# A nanobody against a cyanobacterial Clan AA aspartic protease

A phenylalanine, set on a strand between an acidic loop and a run of hydrophobic residues, marked the site on the target, a Clan AA aspartic protease from the Cyanobacteriota/Melainabacteria group. All structures and binding effects described here came from prediction, not from laboratory measurement.

Target sequence: MYLRKTKSITGQFDEAGRVLLPVTLMASDGFELIVEALVNLEFTGALVLPESLARSIGWRCLGARRVQIGNHVELLHHYIGVMSLGGTTQTVVALGSYRNVAEVGHKLLSGRRLTVDFARQSVIVEEVV

Starting nanobody (VHH): DVQLVESGGGLVQPGGSLRLSCAASGRTYSNFLMGWFRQAPGKAREFVVAIDYFGTTKDAVSLEGRFTISRDNAKNTVYLQINSLRPEDTAVYYCASGNRVSLYRAPDESTYNYWGQGTLVTVSS

The predicted pose of the binder on its target:
């Protein structure tokens, strides 16, 4: 006998070998979009979204803040909205970016186990109770 | 919900060109992944080309760049330009829409949630 402990999320590798996770974004009118977000283990926040995407789905802008990126400081907007990862729905603050790439960072992955198996070509994220 | 209606199919001669249209309706559909597929008689439906939210496109390599997708958000319409038509391009062409932002798995039919009824293109001399 065994117990089912955690819900898992299957990620993927892109063609460059980067790790992607499917993130569902809820637009302000309730419509859901899926974005393949890069896992960025050097990002201490939750979510980075392209600026244009955050605005087009109607996420509310909370203003701009200074953000250290490498050895530069940039002024970037943040947006608040509802998202889900692996069926778990939560409100997050996303950092707006001028790049056309979404990213997930530490705050979104906290409490989860990320397993990247290059030999089996698998990416799994599990919630750990 | 997204509703898709294709038009512009018809009879064309080999070497000709044709432009198909896909009128789409529904919330924010113009911001989603849009694709074209085709099904020739007796064959499985196959991927032709897709365009993502950012305007980036991906086409089937076997079609040698003869198929170009574009989007007009003001008209809620996606186009397929077909050039240098060959008899083997004879097929029913389907417009499809997925609630994804990017081209990831754009050739995979399961990526698309909404499909049009199709428009027939016949290439014959």
């Amino acid at each position: 006998m065994y117990l089912r402990k955690t819900k898992s999320i299957t990620g993927q590798f892109d063609e460059a070998g980067r790790v992607l996770l499917p993130v569902t974004l809820m637009a302000s009118d309730g419509f859901e979009l899926i974005v393949e977000a890069l896992v960025n283990l050097e990002f201490t926040g939750a979510l980075v979204l392209p600026e244009s995407l955050a605005r087009s789905i109607g996420w509310r802008c909370l203003g701009a803040r200074r953000v250290q990126i490498g050895n530069h400081v940039e002024l970037l907007h943040h947006y608040i909205g509802v998202m889900s990862l692996g069926g778990t729905t939560q409100t997050v603050v996303a950092l707006g970016s001028y790049r056309n790439v979404a990213e997930v960072g530490h705050k979104l992955l906290s409490g989860r186990r990320l397993t990247v198996d290059f030999a089996r070509q698998s990416v799994i994220v599990e919630e750990v109770v | 919900d997204v509703q898709l209606v294709e038009s512009g199919g018809g009879l064309v001669q080999p070497g000709g060109s044709l432009r198909l249209s896909c009128a789409a309706s529904g919330r924010t559909y113009s911001n989603f992944l849009m694709g074209w597929f085709r099904q020739a008689p007796g064959k499985a439906r196959e991927f032709v080309v897709a365009i993502d939210y950012f305007g980036t496109t991906k086409d089937a390599v076997s079609l040698e760049g003869r198929f170009t997708i574009s989007r007009d958000n003001a008209k809620n319409t996606v186009y397929l330009q077909i050039n240098s038509l060959r008899p083997e391009d004879t097929a029913v062409y389907y417009c499809a829409s997925g609630n994804r932002v990017s081209l990831y798995r754009a050739p995979d039919e399961s990526t698309y949630n909404y499909w049009g009824q199709g428009t027939l293109v016949t290439v014959s001399s």

Residues are numbered sequentially along each chain, not by an antibody scheme. In the starting model, the binder's CDR3 paired backbone to backbone with target I34, CDR1 lay against target F31 and L33, and CDR2 met the helix bearing target S52, L53 and S56. A script chose the mutations, and each trial was built on and compared with the incumbent, the best design up to that point.

## CDR3 beside the strand glutamate

The first trial made S102T in CDR3, where the serine only grazed target E36. The prediction marked the mutant as probably a better binder, and it became the incumbent. The threonine formed a hydrogen bond with E36. Its branched side chain keeps the hydroxyl but moves less freely, which may have held that group toward the glutamate.

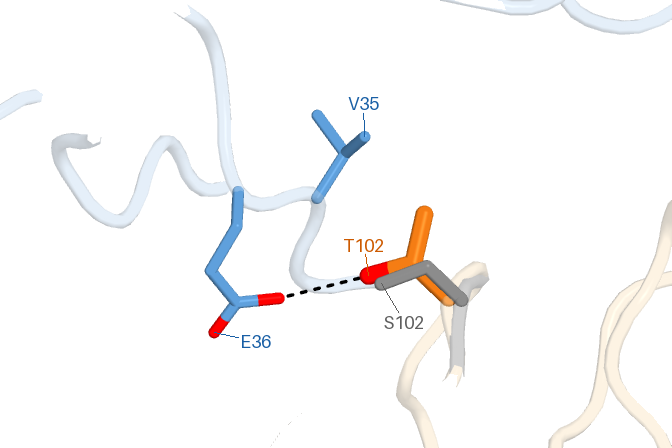
S102T beside target V35 and E36, with the old side chain in gray, the new one in orange and target residues in blue. Here and below, any dashes link polar atoms that lie close in one sampled model; the text follows the consensus of the predictions, so the two can differ.

R100Y replaced a CDR3 arginine that lay against target I34 and formed a salt bridge with E36. The predicted verdict for binding was essentially no change, and the arginine stayed. The tyrosine kept the I34 contact without the salt bridge, while target F31 exchanged binder F32 for binder Y29 as a partner. Gains and losses may have cancelled.

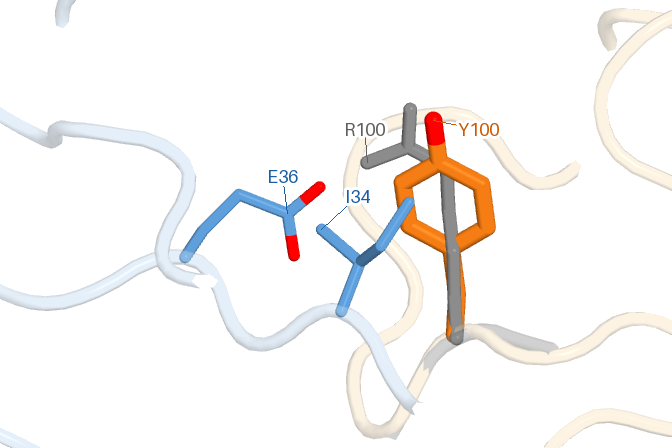
R100Y with target I34 and E36.

## CDR1 and the hydrophobic strand

F32L altered the CDR1 residue resting on target F31 and L33. For this binder, the mutation was predicted to help binding, and it was carried forward alongside S102T. Leucine kept both partners, but the contacts around it changed. Binder Y29 settled against target A27 and D29, hydrogen-bonding to the latter, while binder R27 lost its salt bridge to D29 and its contact with F31. The smaller side chain plausibly let the loop seat differently.

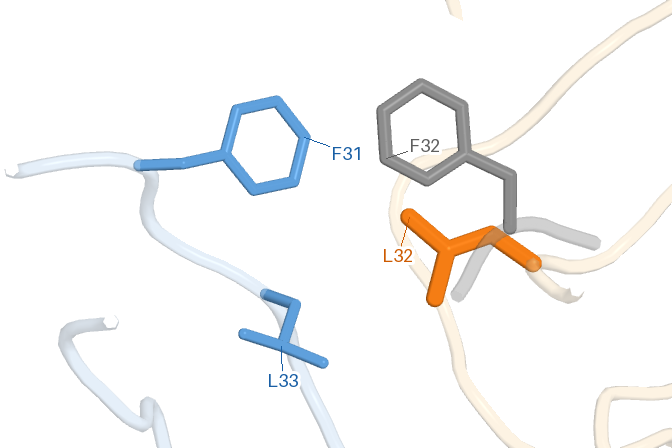
F32L with target F31 and L33.

Y29G removed that CDR1 tyrosine, which touched target A27, F31 and I57 as well as bonding to D29. Introduced into this binder, it was a predicted setback and was dropped. Glycine made no lasting contact, and binder L32 lost target L33. New hydrogen bonds elsewhere apparently could not replace a ring that covered nonpolar surface and also offered a hydroxyl to the aspartate.

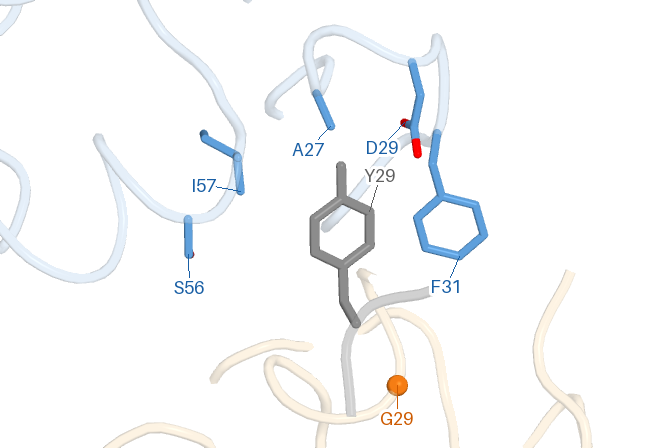
Y29G with target A27, D29, F31, S56 and I57.

## The helix and the flanks of the site

In CDR2, Y53N replaced a tyrosine that leaned on target L53 and hydrogen-bonded to S56 and the backbone of S52. The model pointed to a much worse binder, and the incumbent stood. Asparagine merely brushed L53 and made neither bond, probably because it was too short to span the helix surface.

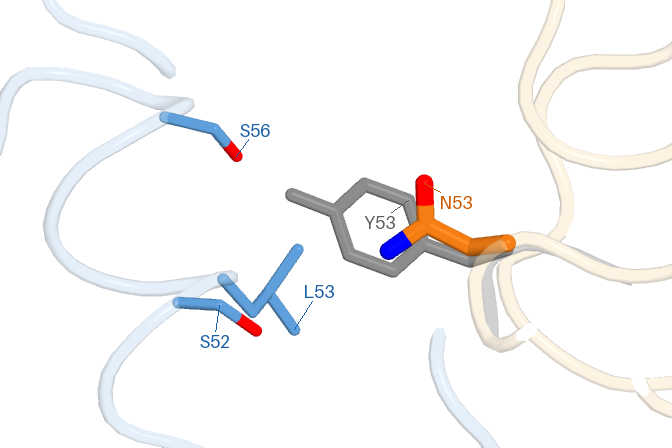
Y53N with target S52, L53 and S56.

Y104S shortened a CDR3 residue that, in the incumbent, lay against target E36. The computed verdict was impaired binding, and the mutation was discarded. Serine had no consistent contact with the target, so the loss of packing against the glutamate was a possible cause.

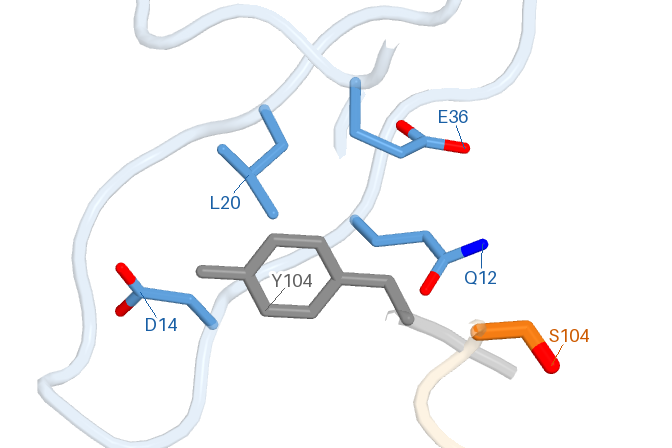
Y104S with target Q12, D14, L20 and E36.

L32W enlarged the CDR1 leucine that touched target F31 and L33. It was predicted to hinder binding, and leucine was retained. Tryptophan kept L33 and reached target L53 and I57 but left F31, while binder R27 regained its salt bridge. Together with F32L, this suggested that a bulky ring fitted here less well than leucine.

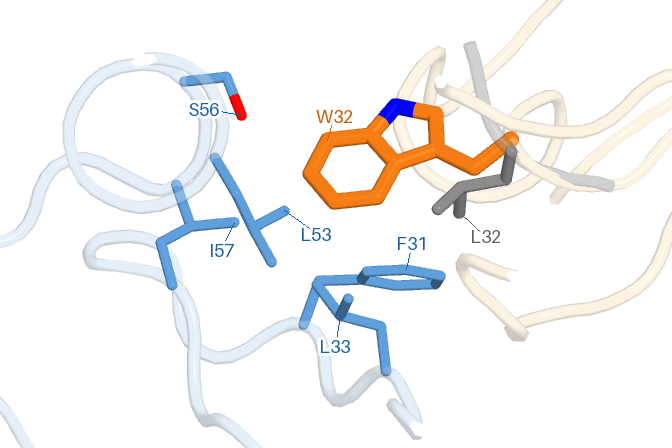
L32W with target F31, L33, L53, S56 and I57.

F54W enlarged the CDR2 phenylalanine that sat against target P50 and N100. It was a large setback for predicted binding and was not kept. Tryptophan touched the same residues, so the contacts did not explain the loss, although the wider ring may have fitted awkwardly.

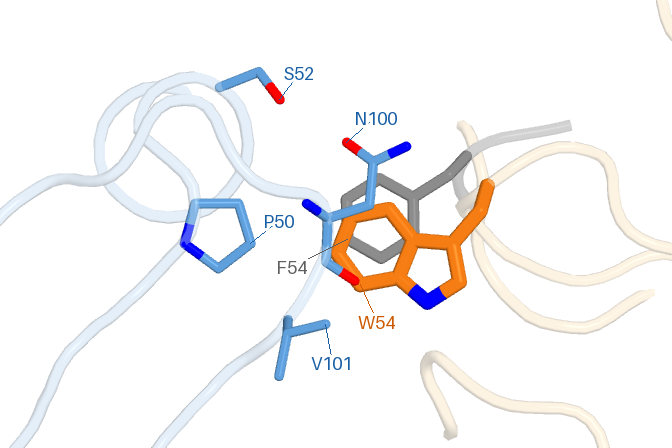
F54W with target P50, S52, N100 and V101.

Y53H put a smaller ring in place of the binder tyrosine that engaged target S52, L53 and S56. The prediction indicated a worse binder, and tyrosine stayed. Histidine lay against S52 and L53, bonding to the serine and to the leucine's backbone, but missed S56. Binder Y29 also lost target I57. A ring that still covered part of the helix may explain why the penalty was milder than with asparagine.

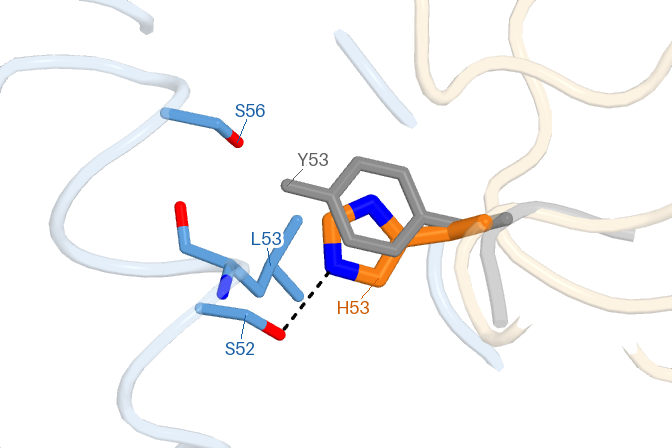
Y53H with target S52, L53 and S56.

F54Q exchanged the binder ring on target P50 and N100 for a flexible amide. The predicted verdict was severe impairment, and the incumbent was unchanged. Glutamine hydrogen-bonded to target S52 and N100 but gave up P50, and the binder shifted, losing the bond from its Y29 to target D29. With tryptophan also disfavored, the position appeared to need both the nonpolar face and the size of phenylalanine.

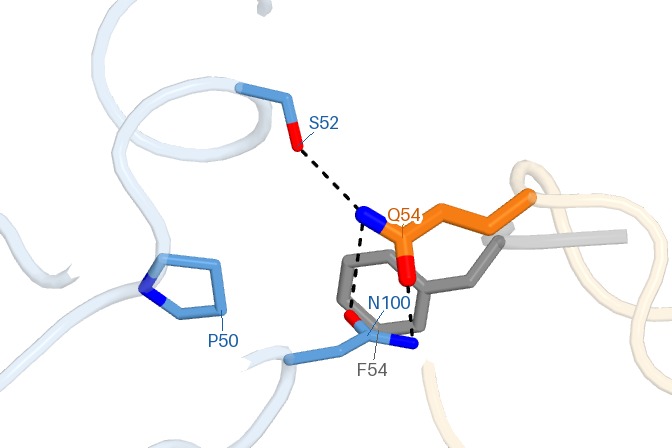
F54Q with target P50, S52 and N100.

Y104A cut the CDR3 tyrosine lying against target E36 down to a methyl group. For this binder it was computed to be about neutral, and it was not adopted. Unlike serine, alanine stayed in contact with E36. The ring therefore seemed dispensable, provided that some packing remained.

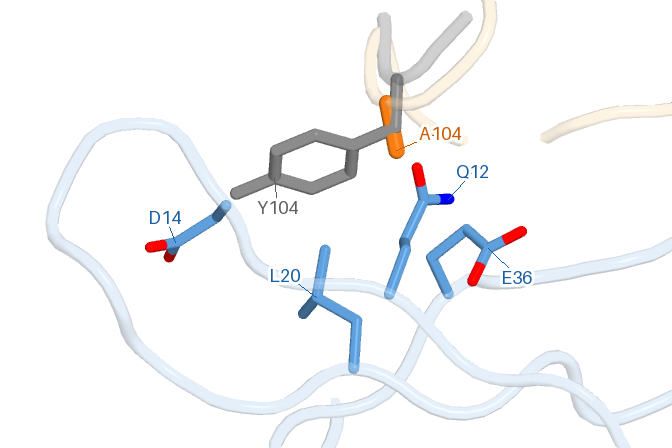
Y104A with target Q12, D14, L20 and E36.

## The junction of strand and helix

V101M lengthened the CDR3 valine whose backbone paired with target I34 and whose side chain touched target V35 and L53. It was a major setback for modelled binding and was rejected. Methionine kept those contacts and added target L33, but the binder moved, and its Y53 lost the bonds to S56 and the S52 backbone. The longer chain probably needed more room than was available.

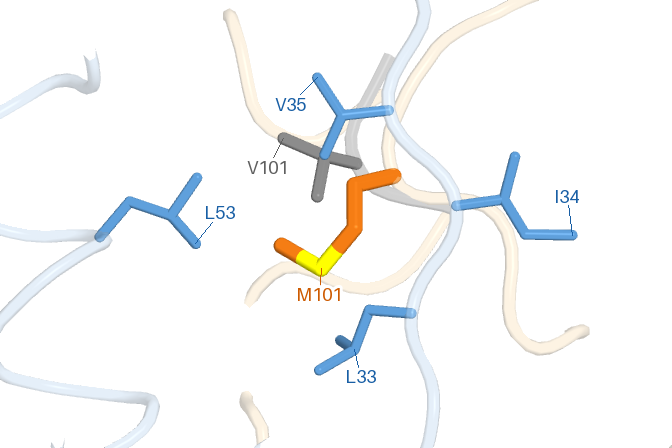
V101M with target L33, I34, V35 and L53.

Y53V put a short, branched side chain in place of the CDR2 tyrosine on target S52, L53 and S56. The result was probably a far worse binder according to the model, and it was set aside. Valine made no persistent target contact. Across asparagine, histidine and valine, neither polarity nor hydrophobicity seemed to substitute for the reach of tyrosine.

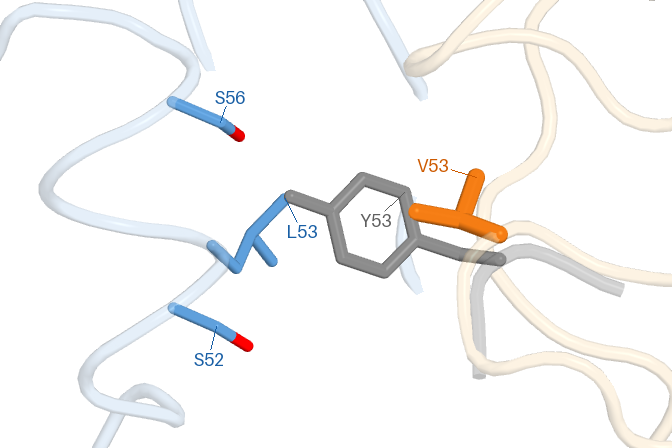
Y53V with target S52, L53 and S56.

V101Y introduced a ring where the binder's valine met target I34, V35 and L53. The verdict for predicted binding was strong impairment, and valine remained. Tyrosine kept the backbone pairing and V35, and bonded to the backbone of target N100. However, both it and binder Y53 lost target L53, again consistent with crowding.

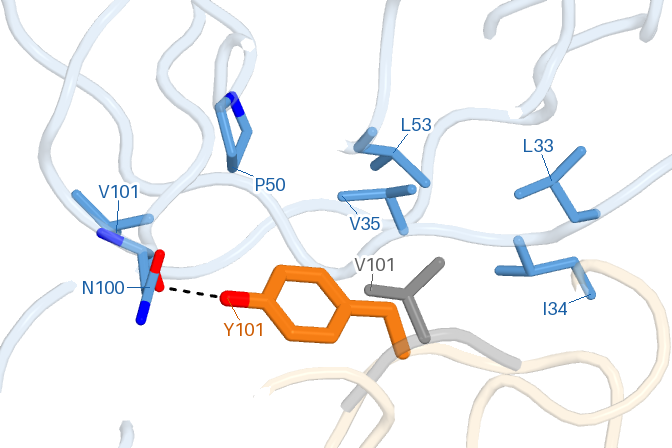
V101Y with target L33, I34, V35, P50, L53, N100 and V101.

## Along the strand and its acidic loop

L32P replaced the CDR1 leucine on target F31 and L33. It was expected to hinder binding and was not carried forward. Proline touched only L33, and binder N99 also lost F31. Proline's short reach and constrained backbone may both have contributed, leaving leucine the best fit tried here.

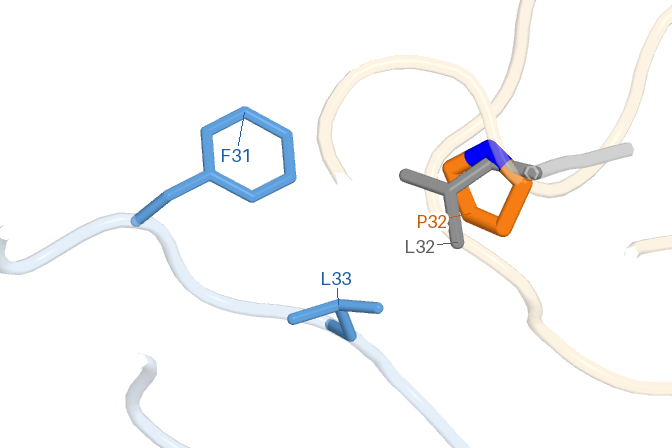
L32P with target F31 and L33.

V101I added one carbon to the binder valine that contacted target I34, V35 and L53. It was a setback for predicted binding, though smaller than with methionine or tyrosine, and the incumbent held. Isoleucine preserved the contacts and added target L33, but binder Y53 lost its bond to S56. Even modest extra bulk seemed to disturb the neighboring helix contacts.

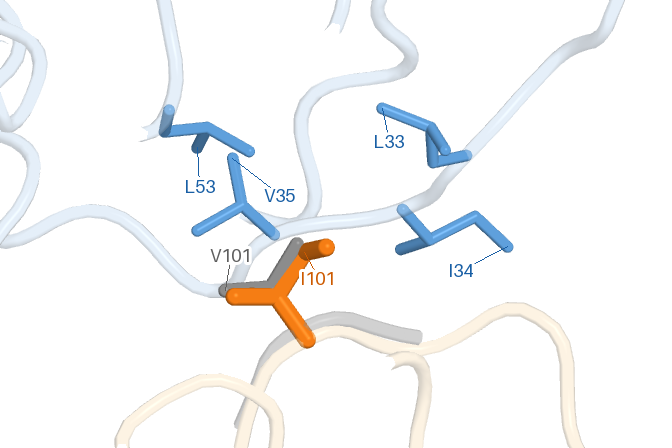
V101I with target L33, I34, V35 and L53.

R100Y was tried again, now with F32L present, replacing the arginine that touched target I34 and formed a salt bridge with E36. The prediction marked it as probably a better binder, and it became the incumbent. This time the ring lay against both I34 and E36. Binder V101 gained side-chain contact with target L33 and I34, and binder T28 met target F31, although binder Y53 lost its bond to the S52 backbone. Broader packing apparently outweighed the salt bridge. Since only F32L separated the two trials of R100Y, the benefit seemed to depend on that mutation.

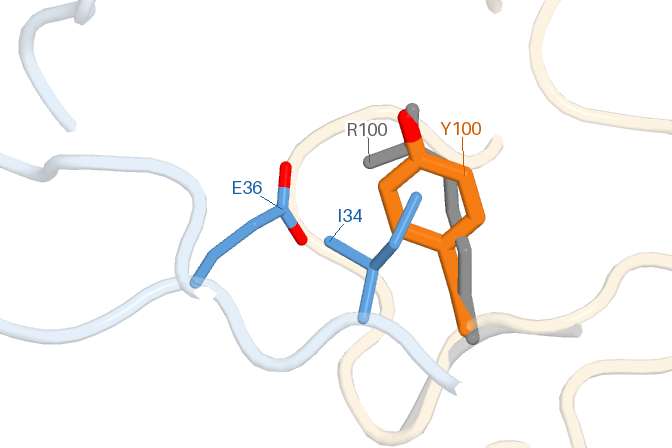
R100Y with target I34 and E36.

T28D placed a negative charge on the CDR1 residue now touching target F31. The predicted verdict for binding was severe impairment, and threonine was kept. Aspartate made no stable contact, and the backbones of binder Y104 and R105 lost their hydrogen bonds to target E36. A carboxylate suits an aromatic face poorly and may also have been repelled by nearby target D29.

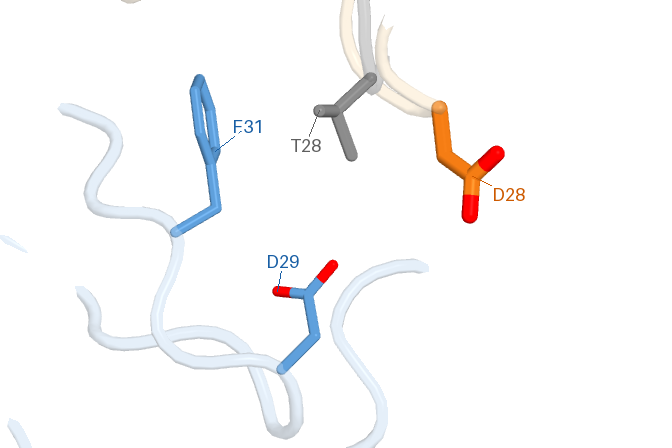
T28D with target D29 and F31.

## The resulting interface

The best design overall was F32L+R100Y+S102T. It was predicted to bind far better than the starting nanobody, and its interface was modelled with confidence.

Final sequence: DVQLVESGGGLVQPGGSLRLSCAASGRTYSNLLMGWFRQAPGKAREFVVAIDYFGTTKDAVSLEGRFTISRDNAKNTVYLQINSLRPEDTAVYYCASGNYVTLYRAPDESTYNYWGQGTLVTVSS

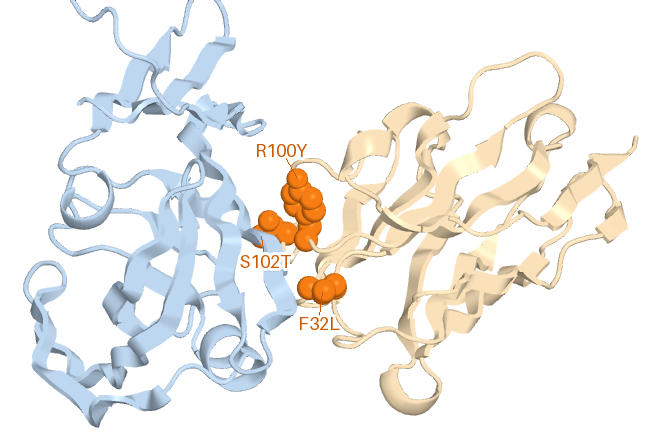
The whole final complex, with the target in pale blue, the binder in pale orange and the side chains that differ from the start as orange spheres.

The predictions favored a binder that paired its CDR3 backbone with target I34 and fitted closely around the strand. At binder position 101 they preferred a compact valine between target V35 and L53. Around target E36 they favored threonine at 102 for hydrogen bonding and, with leucine at 32, tyrosine at 100 for packing. Position 104 tolerated alanine but not serine. In CDR1, leucine at 32 and threonine at 28 suited target F31, while tyrosine at 29 combined nonpolar contact with a bond to target D29. In CDR2, the models favored tyrosine at 53 along the helix and phenylalanine at 54 against target P50.

The changes to avoid, by the same predictions, were extra bulk at binder positions 32, 54 and 101, proline at 32, aspartate at 28, and removal or shrinking of the rings at 29, 53 and 54. Additional hydrogen bonds or salt bridges did not rescue designs that lost this close fit.